# Minibinder design against a Phenylobacterium PEP-CTERM protein

The target was a PEP-CTERM protein-sorting domain-containing protein from Phenylobacterium.

Target sequence: MKKLFVGAALAVSMLAAAPAANAAQYINLTAPAADGSITGMFGDTAVAGGAFSHVFDFVFPTNGAGGATISSILTLGAPSTNINFTSVKLNGVDLDLVSSGNIEFRSLFNLPILAGAQKLEVAGWSGGNGSYSGTLTFGSAVPEPATWAMMIIGFTGAGVAIRANRRKGALATA

Starting binder sequence: DEKERKKKKLKEKLMKELDKAMKKQQKMMEKQMKKQMKKGGDDADKKAMKKAFKAQMKANFENMKKHIEQVVEAA

Backbone model:
């Protein structure tokens, strides 16, 4: 029975273009270890030439501290492998430039994390066949857990308090 | 033969750059830890931060080494 042509041909044509492009980007996290730590890997194995902007959405299940690294490798004599990062952010916080050269490398350490959705944004320029890879790290070990939770709550609370004051809805039931 | 010699030299060069990058990362992270510890962490907070630091350094080194090997193989 070879009738897969009808559905498969149309779906394969559309999905082959999309899955191949989407399959170049990846993000994988470990299950939490016994101590609550999580490690992840992300990247793009084939970045098309020109400017790019990529977003990786993922979840950390608890409050804690996180970090990220990213690198790209330029092979001498192969300028299409070059990537210049213009912006790399975890939850809106820039990864610091560590070194440049044939390996461009950026890192961020000990960022306070609230449980739930996280966002890693990678923007730059690719020579046509560039690749980048990176790591994510997470642990429940936060240097100042009460302080960073209060900072996050304070930031959200300051904005929400101004809007809640206008709405009054948050206090209506009290 | 000649191709394999070029791959070995490329890998050696990239591994030297990796070592330099890791040393820079270590120095930057140690400065960040020192600043945060001066703000008044206790011993448990300091141990947790050092553990997280070691974990990130290890994960990054292994990932970058894999990436170098992939690039060298494709060269």
């Amino acid at each position: 029975m070879k009738k897969l042509f009808v559905g498969a041909a149309l779906a394969v044509s559309m999905l082959a273009a999309a899955p191949a492009a989407n399959a170049a980007q990846y993000i994988n996290l470990t299950a939490p270890a016994a101590d609550g730590s999580i490690t992840g890997m992300f990247g793009d194995t084939a970045v098309a030439g020109g400017a790019f902007s990529h977003v990786f959405d993922f979840v950390f299940p608890t409050n804690g501290a996180g970090g990220a690294t990213i690198s790209s490798i330029l092979t001498l004599g192969a300028p299409s492998t070059n990537i210049n990062f213009t912006s790399v952010k975890l939850n809106g916080v820039d990864l610091d430039l560590v070194s440049s050269g044939n390996i461009e490398f950026r890192s961020l350490f000990n960022l306070p994390i609230l449980a739930g959705a996280q966002k890693l944004e990678v923007a730059g320029w690719s020579g046509g066949n560039g690749s980048y890879s990176g790591t994510l790290t997470f642990g429940s070990a936060v240097p100042e857990p009460a302080t960073w939770a209060m900072m996050i709550i304070g930031f959200t609370g300051a904005g929400v308090a101004i809007r809640a004051n206008r709405r009054k809805g948050a206090l209506a039931t009290a | 033969d000649e191709k394999e010699r070029k791959k070995k030299k490329l890998k050696e060069k990239l591994m030297k750059e990796l070592d330099k990058a890791m040393k820079k990362q270590q120095k930057m992270m140690e400065k960040q830890m020192k600043k945060q510890m001066k703000k008044g962490g206790d011993d448990a907070d300091k141990k947790a931060m050092k553990k997280a630091f070691k974990a990130q350094m290890k994960a990054n080194f292994e990932n970058m080494k894999k990436h170098i090997e992939q690039v060298v193989e494709a060269a």

Binding was never measured, and all structures and effects described here are computed predictions.

## 1. Asp45Trp

Asp45, in the binder's second helix, only grazed target Val142. The Asp45Trp mutation was predicted to be neutral for binding, so the starting sequence remained the working design. The tryptophan lay against target Ala65, Ala141 and Pro143, but covering this peripheral patch apparently added little.

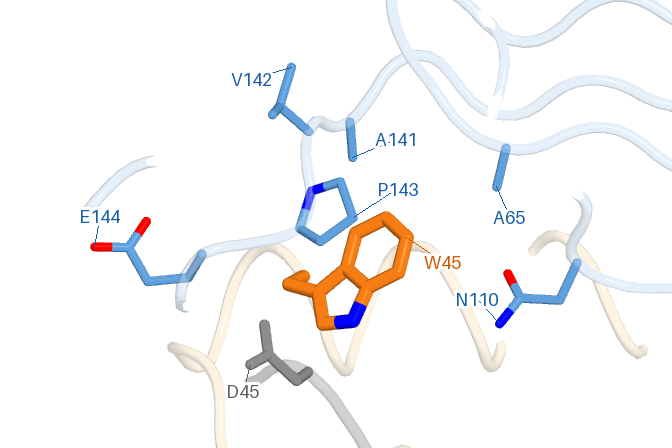
Asp45Trp near target Ala65, Ala141 and Pro143, with the old side chain gray, the new one orange and target residues blue. The close-ups each come from a single predicted structure, whose polar contacts are dashed; the text goes by what most predictions agree on, which may be fewer bonds.

## 2. Ala21Lys

Ala21, in the binder's first helix, rested on target Phe105. With Ala21Lys, predicted affinity fell, and the mutation was dropped. The lysine hydrogen-bonded to target Ser99 and the backbone of Ser100 and Ile103, but neither it nor binder Met64 packed on Phe105. The polar bonds probably could not repay that lost hydrophobic contact.

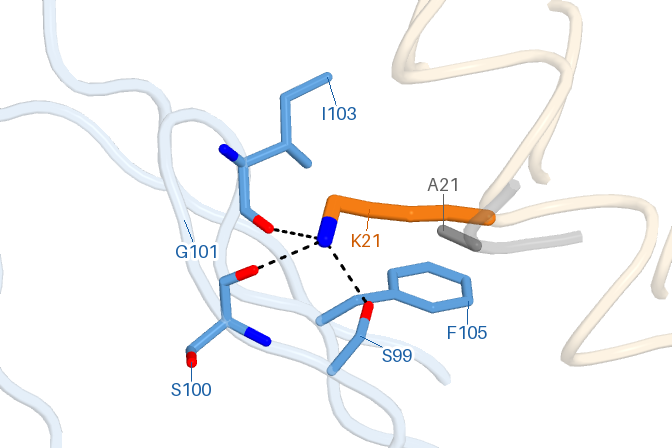
Ala21Lys with target Ser99, Ser100, Ile103 and Phe105.

## 3. Ala52Leu

Ala52, in the binder's second helix, touched only target Phe109. With Ala52Leu, the binder ended up binding better in the model, and this became the working design. The leucine kept Phe109 and reached target Ala65, Gly66, Asn110, Thr137 and Phe138. It likely filled a hollow across these strands that alanine had left open.

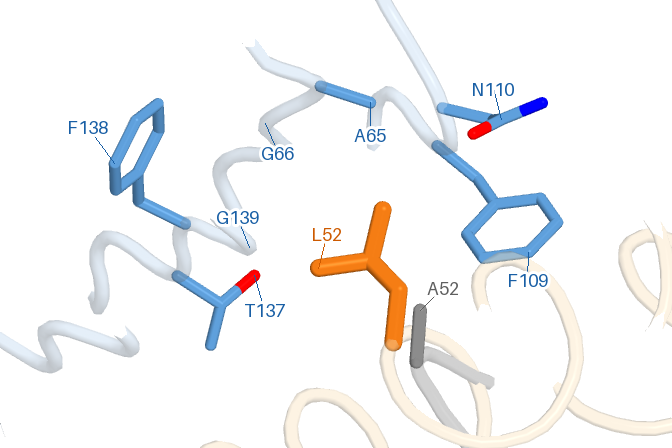
Ala52Leu among target Ala65, Gly66, Phe109, Asn110, Thr137 and Phe138.

## 4. Lys13Arg

Lys13, in the binder's first helix, brushed target loop residues Leu76 and Asn102. Lys13Arg had no appreciable effect on predicted binding and was not kept. The arginine only skimmed Leu76, so the position seemed too remote for an exchange of positive side chains to matter.

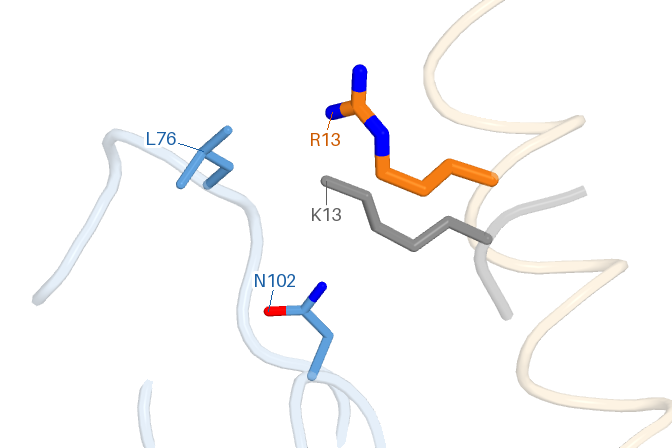
Lys13Arg near target Leu76 and Asn102.

## 5. Met29Leu

Met29, in the binder's first helix, lay against target Phe109. When it became leucine, computed affinity held steady, and the working design kept methionine. Leucine met the same ring, suggesting that either hydrophobic side chain could serve.

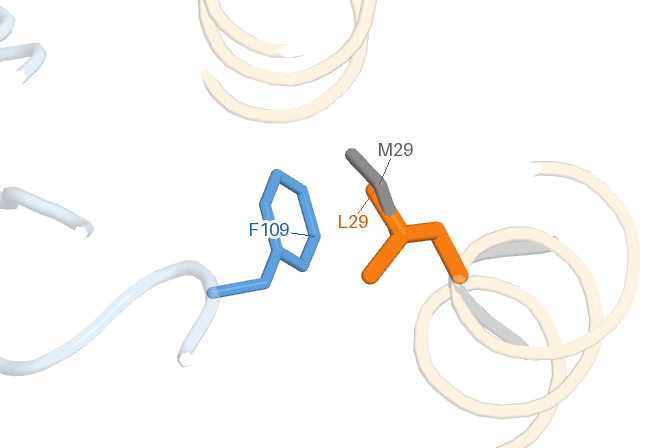
Met29Leu beside target Phe109.

## 6. Lys51Gln

Lys51, in the binder's second helix, formed a salt bridge with target Asp35. The Lys51Gln design was expected to bind about as well as before and was set aside. Glutamine touched Asp35 and hydrogen-bonded to its backbone. Either this compensated, or the salt bridge had contributed little.

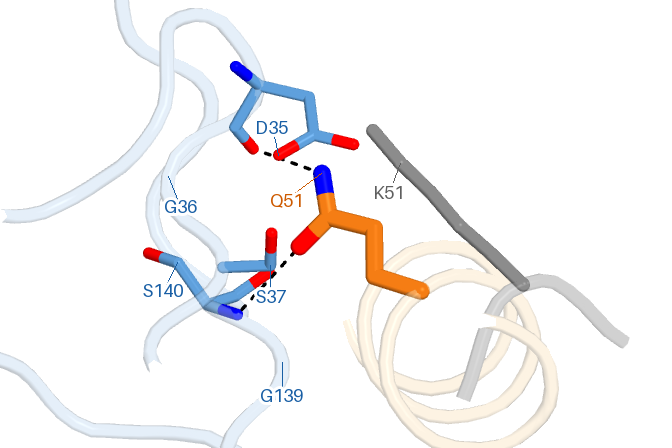
Lys51Gln by target Asp35, Gly36 and Ser37.

## 7. Met49Glu

Met49, in the binder's second helix, contacted target Phe109 and Asn110. The Met49Glu change was modelled as neutral and was not adopted. Glutamate still leaned on Phe109 and made a hydrogen bond to Asn110, which may have offset the cost of placing a charge there.

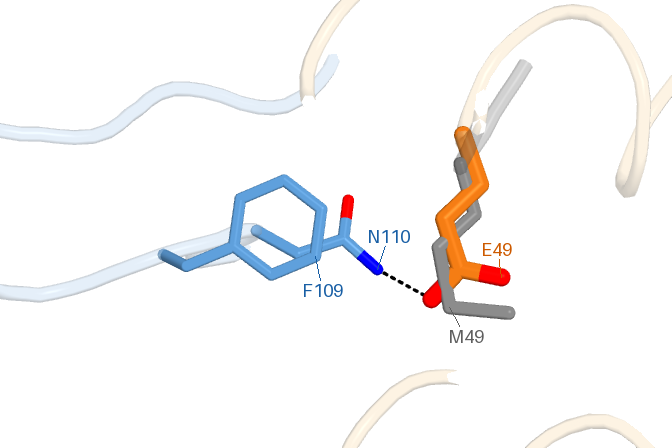
Met49Glu with target Phe109 and Asn110.

## 8. Glu17Tyr

Glu17, in the binder's first helix, hydrogen-bonded to target Asn102 and the backbone of Asn102 and Ile103. Replacing it with tyrosine lowered predicted affinity, so glutamate stayed. The ring lay on the same residues but made none of those bonds. A carboxylate was probably better suited to anchoring this edge of the target.

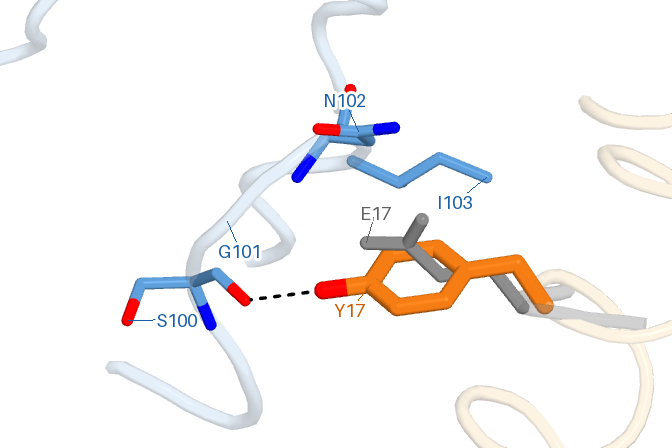
Glu17Tyr against target Asn102 and Ile103.

## 9. Ala21Ile

In the working design, binder Ala21 made only glancing contact with target Val98, Ser99 and Phe105. With Ala21Ile, the binder was predicted to bind better, and the mutation joined Leu52 in the working design. Isoleucine settled onto target Ser99, Ile103 and Phe105, while binder Gln56 gained a hydrogen bond to target Ser107. Unlike lysine, the branched nonpolar side chain appeared to fill the gap while still covering the aromatic ring.

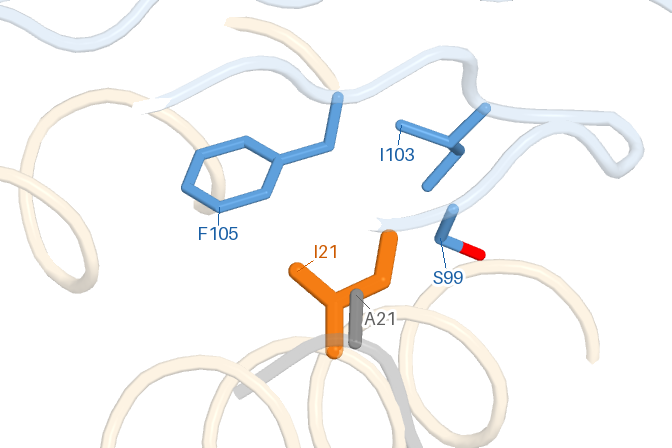
Ala21Ile with target Ser99, Ile103 and Phe105.

## 10. Ala59Leu

Ala59, in the binder's second helix, sat on target Thr135. Ala59Leu made no real difference to computed binding and was not carried forward. Leucine also reached target Thr39, Met41 and Thr137, while binder Asn63 lost touch with target Gly134. The contacts do not explain why the wider coverage brought no gain.

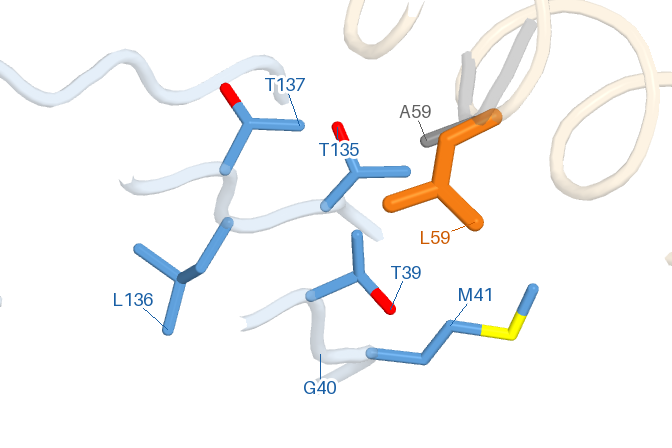
Ala59Leu near target Thr39, Met41, Thr135 and Thr137.

## 11. Gln25Val

Gln25, in the binder's first helix, rested against target Phe105. With valine in its place, modelled affinity dropped, and the design was discarded. Valine touched both Phe105 and target Phe109, but binder Met33 and Met49 came off Phe109. The short, branched residue may have shifted the helices, and valine is also less favorable in a helix than glutamine.

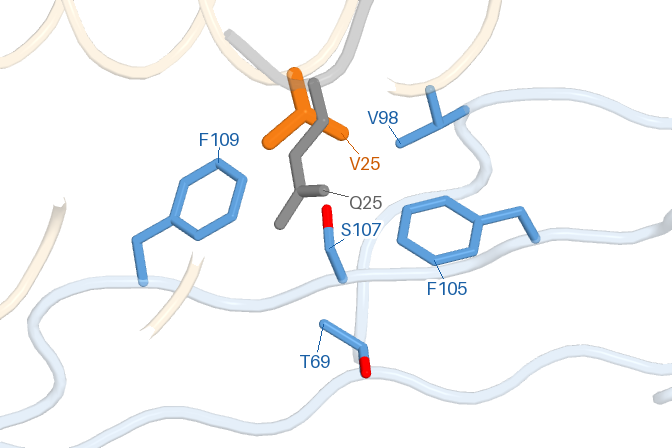
Gln25Val with target Phe105, Ser107 and Phe109.

## 12. Gln32Glu

Gln32, in the binder's first helix, lay on target Phe109. The Gln32Glu design ended up with weaker predicted binding, so glutamine was retained. Glutamate kept that contact and hydrogen-bonded to target Asn110, but binder Met33 and Met49 again left Phe109. A negative charge close to target Asp96 may have unsettled the packing.

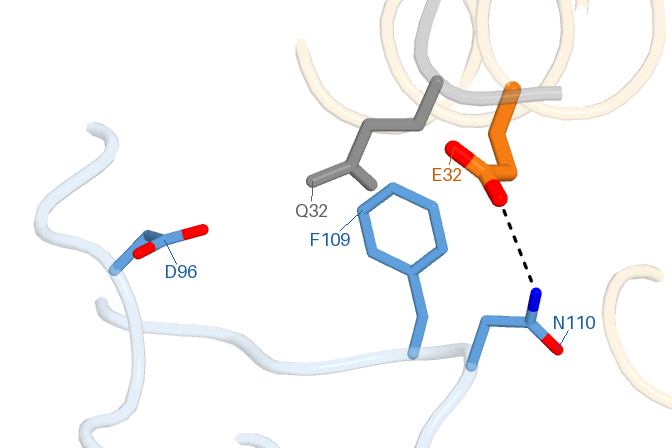
Gln32Glu near target Asp96, Phe109 and Asn110.

## 13. Asp45Gly

Binder Asp45 had no lasting contact with the target in the working design. The Asp45Gly change was predicted to leave binding much the same and was not kept. Glycine made no stable contact either. Together with the tryptophan result, this suggested that side-chain size mattered little here.

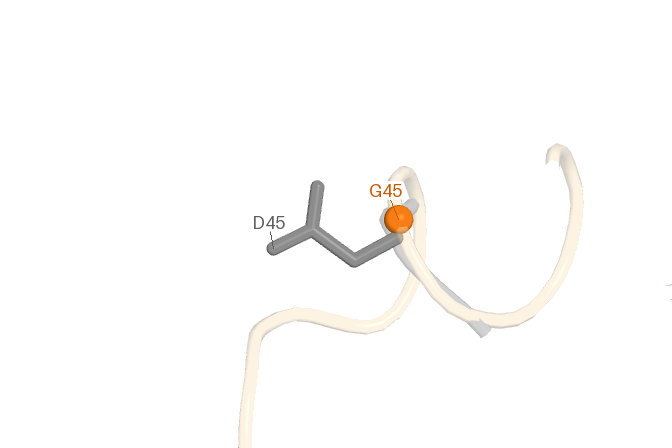
Asp45Gly, with no target residue close enough to be drawn.

## 14. Leu52Phe

Binder Leu52 nestled among target Ala65, Gly66, Phe109, Asn110, Thr137 and Phe138. When it became phenylalanine, expected affinity declined, and leucine stayed. The ring reached target Gly139 and Val142 but gave up Phe109 and Asn110, and binder Met33 and Met49 also lost Phe109. The hollow seemed to suit something larger than alanine but less bulky than an aromatic ring.

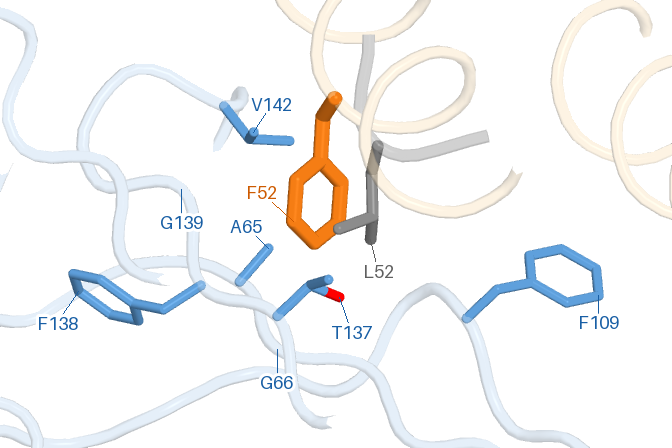
Leu52Phe among target Ala65, Gly66, Phe109, Phe138, Gly139 and Val142.

## 15. Gln56Leu

Gln56, in the binder's second helix, touched target Thr69 and Thr137 and hydrogen-bonded to Ser107 and the Leu108 backbone. With Gln56Leu, the binder bound less well in the model, and the mutation was dropped. Leucine added contact with target Gly67, Ala68 and Phe109 but could form no side-chain hydrogen bonds. It probably covered polar groups on the target while leaving them without a partner.

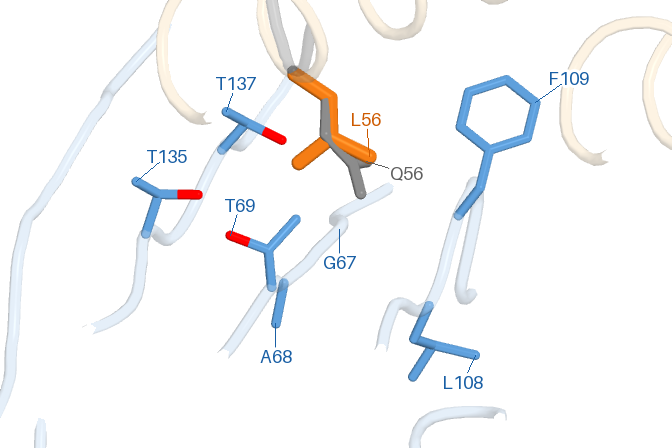
Gln56Leu with target Gly67, Ala68, Thr69, Leu108, Phe109 and Thr137.

## 16. Ala55Leu

Ala55, in the binder's second helix, scarcely reached target Thr137. Ala55Leu was computed to be neutral for binding, and the working design was unchanged. Leucine made firmer contact with Thr137, but binder Gln56 lost its bond to target Ser107 and binder Gln32 gained one to the target's Phe109 backbone. These changes may have cancelled out.

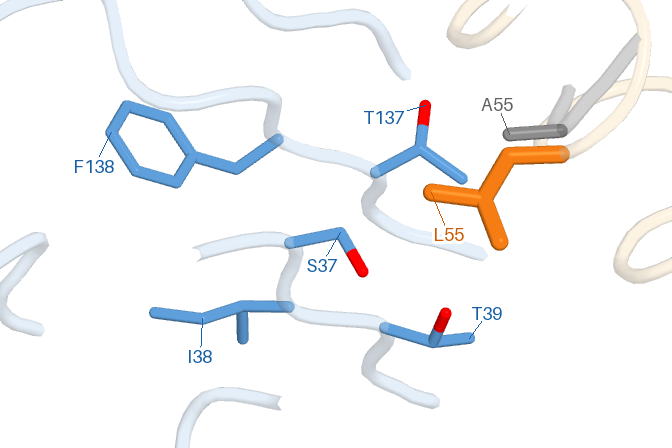
Ala55Leu near target Ser37, Thr39 and Thr137.

## 17. Leu18Ala

Leu18, in the binder's first helix, just brushed target Ile103. After it was shortened to alanine, predicted affinity stayed level, and the mutation was not adopted. Alanine was similarly marginal to Ile103, implying that the leucine had done little at the interface.

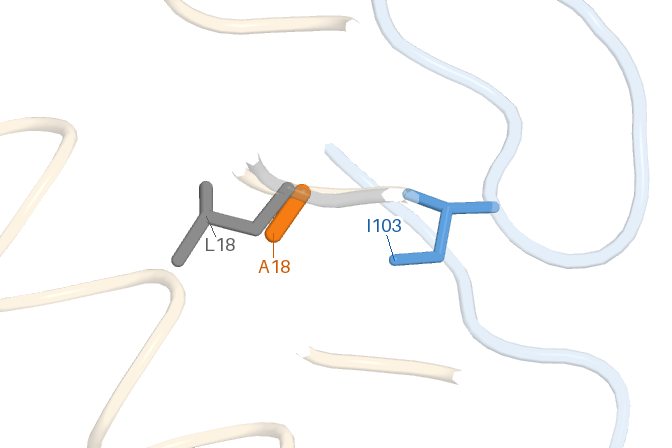
Leu18Ala near target Ile103.

## 18. Ile21Met

Binder Ile21 covered target Ser99, Ile103 and Phe105. The Ile21Met design was predicted to bind more weakly, so isoleucine remained. Methionine held only Phe105, binder Met64 lost that ring, and binder Gln56 lost its bond to target Ser107. Hydrophobicity alone seemed insufficient, since isoleucine's compact shape fared better than the long, flexible chains of both methionine and lysine.

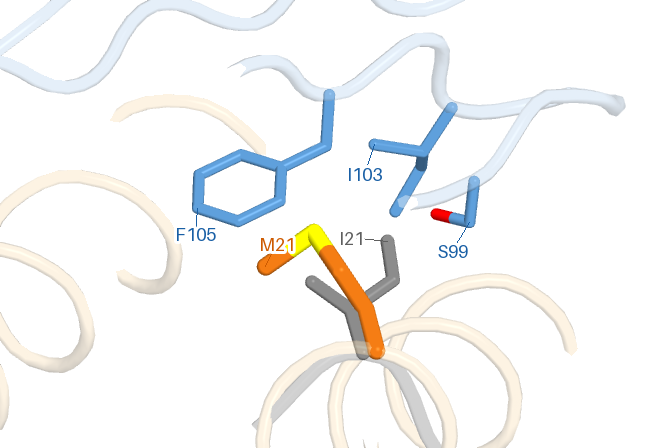
Ile21Met with target Ser99, Ile103 and Phe105.

## Final design

The best design carried Ala21Ile and Ala52Leu. It was predicted to bind far better than the starting binder, with a confidently modelled interface.

Final binder sequence: DEKERKKKKLKEKLMKELDKIMKKQQKMMEKQMKKQMKKGGDDADKKAMKKLFKAQMKANFENMKKHIEQVVEAA

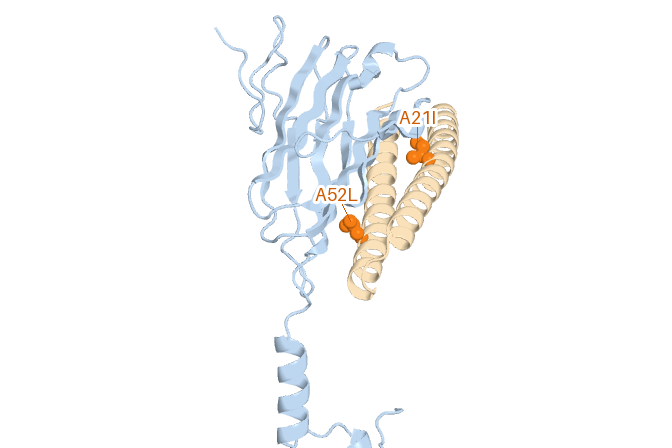
The final complex, with the target pale blue, the binder pale orange and the side chains that differ from the start as orange spheres.

## What the target wants from a binder

The predictions favored two helices laid across the target's strands, with medium-sized, branched hydrophobic side chains at two binder positions. Isoleucine at 21 covered target Ile103 and Phe105, and leucine at 52 fitted between target Ala65, Gly66, Phe109 and Phe138. Binder Met29, Met33, Met49 and Phe53 also gathered around target Phe109, although Met29 tolerated leucine and Met49 glutamate.

Polar residues were favored where the target offered hydrogen-bonding partners: binder Glu17 at target Asn102 and Ile103, and binder Gln56 at target Ser107 and Leu108. Other contacts were never tested by mutation, including hydrogen bonds from binder Asn60, Asn63 and His67 and the packing of binder Leu14, Ile68 and Val71 on target Ile73.

In the binder, the predictions argued against long, flexible side chains at 21, phenylalanine at 52, valine at 25, a negative charge at 32, and trading the hydrogen bonds at 17 or 56 for bulk or hydrophobicity. The mutations tried at 13, 18, 45, 51, 55 and 59 made little predicted difference. Extra contact was favored only where it fitted the surface and preserved the main interactions around it.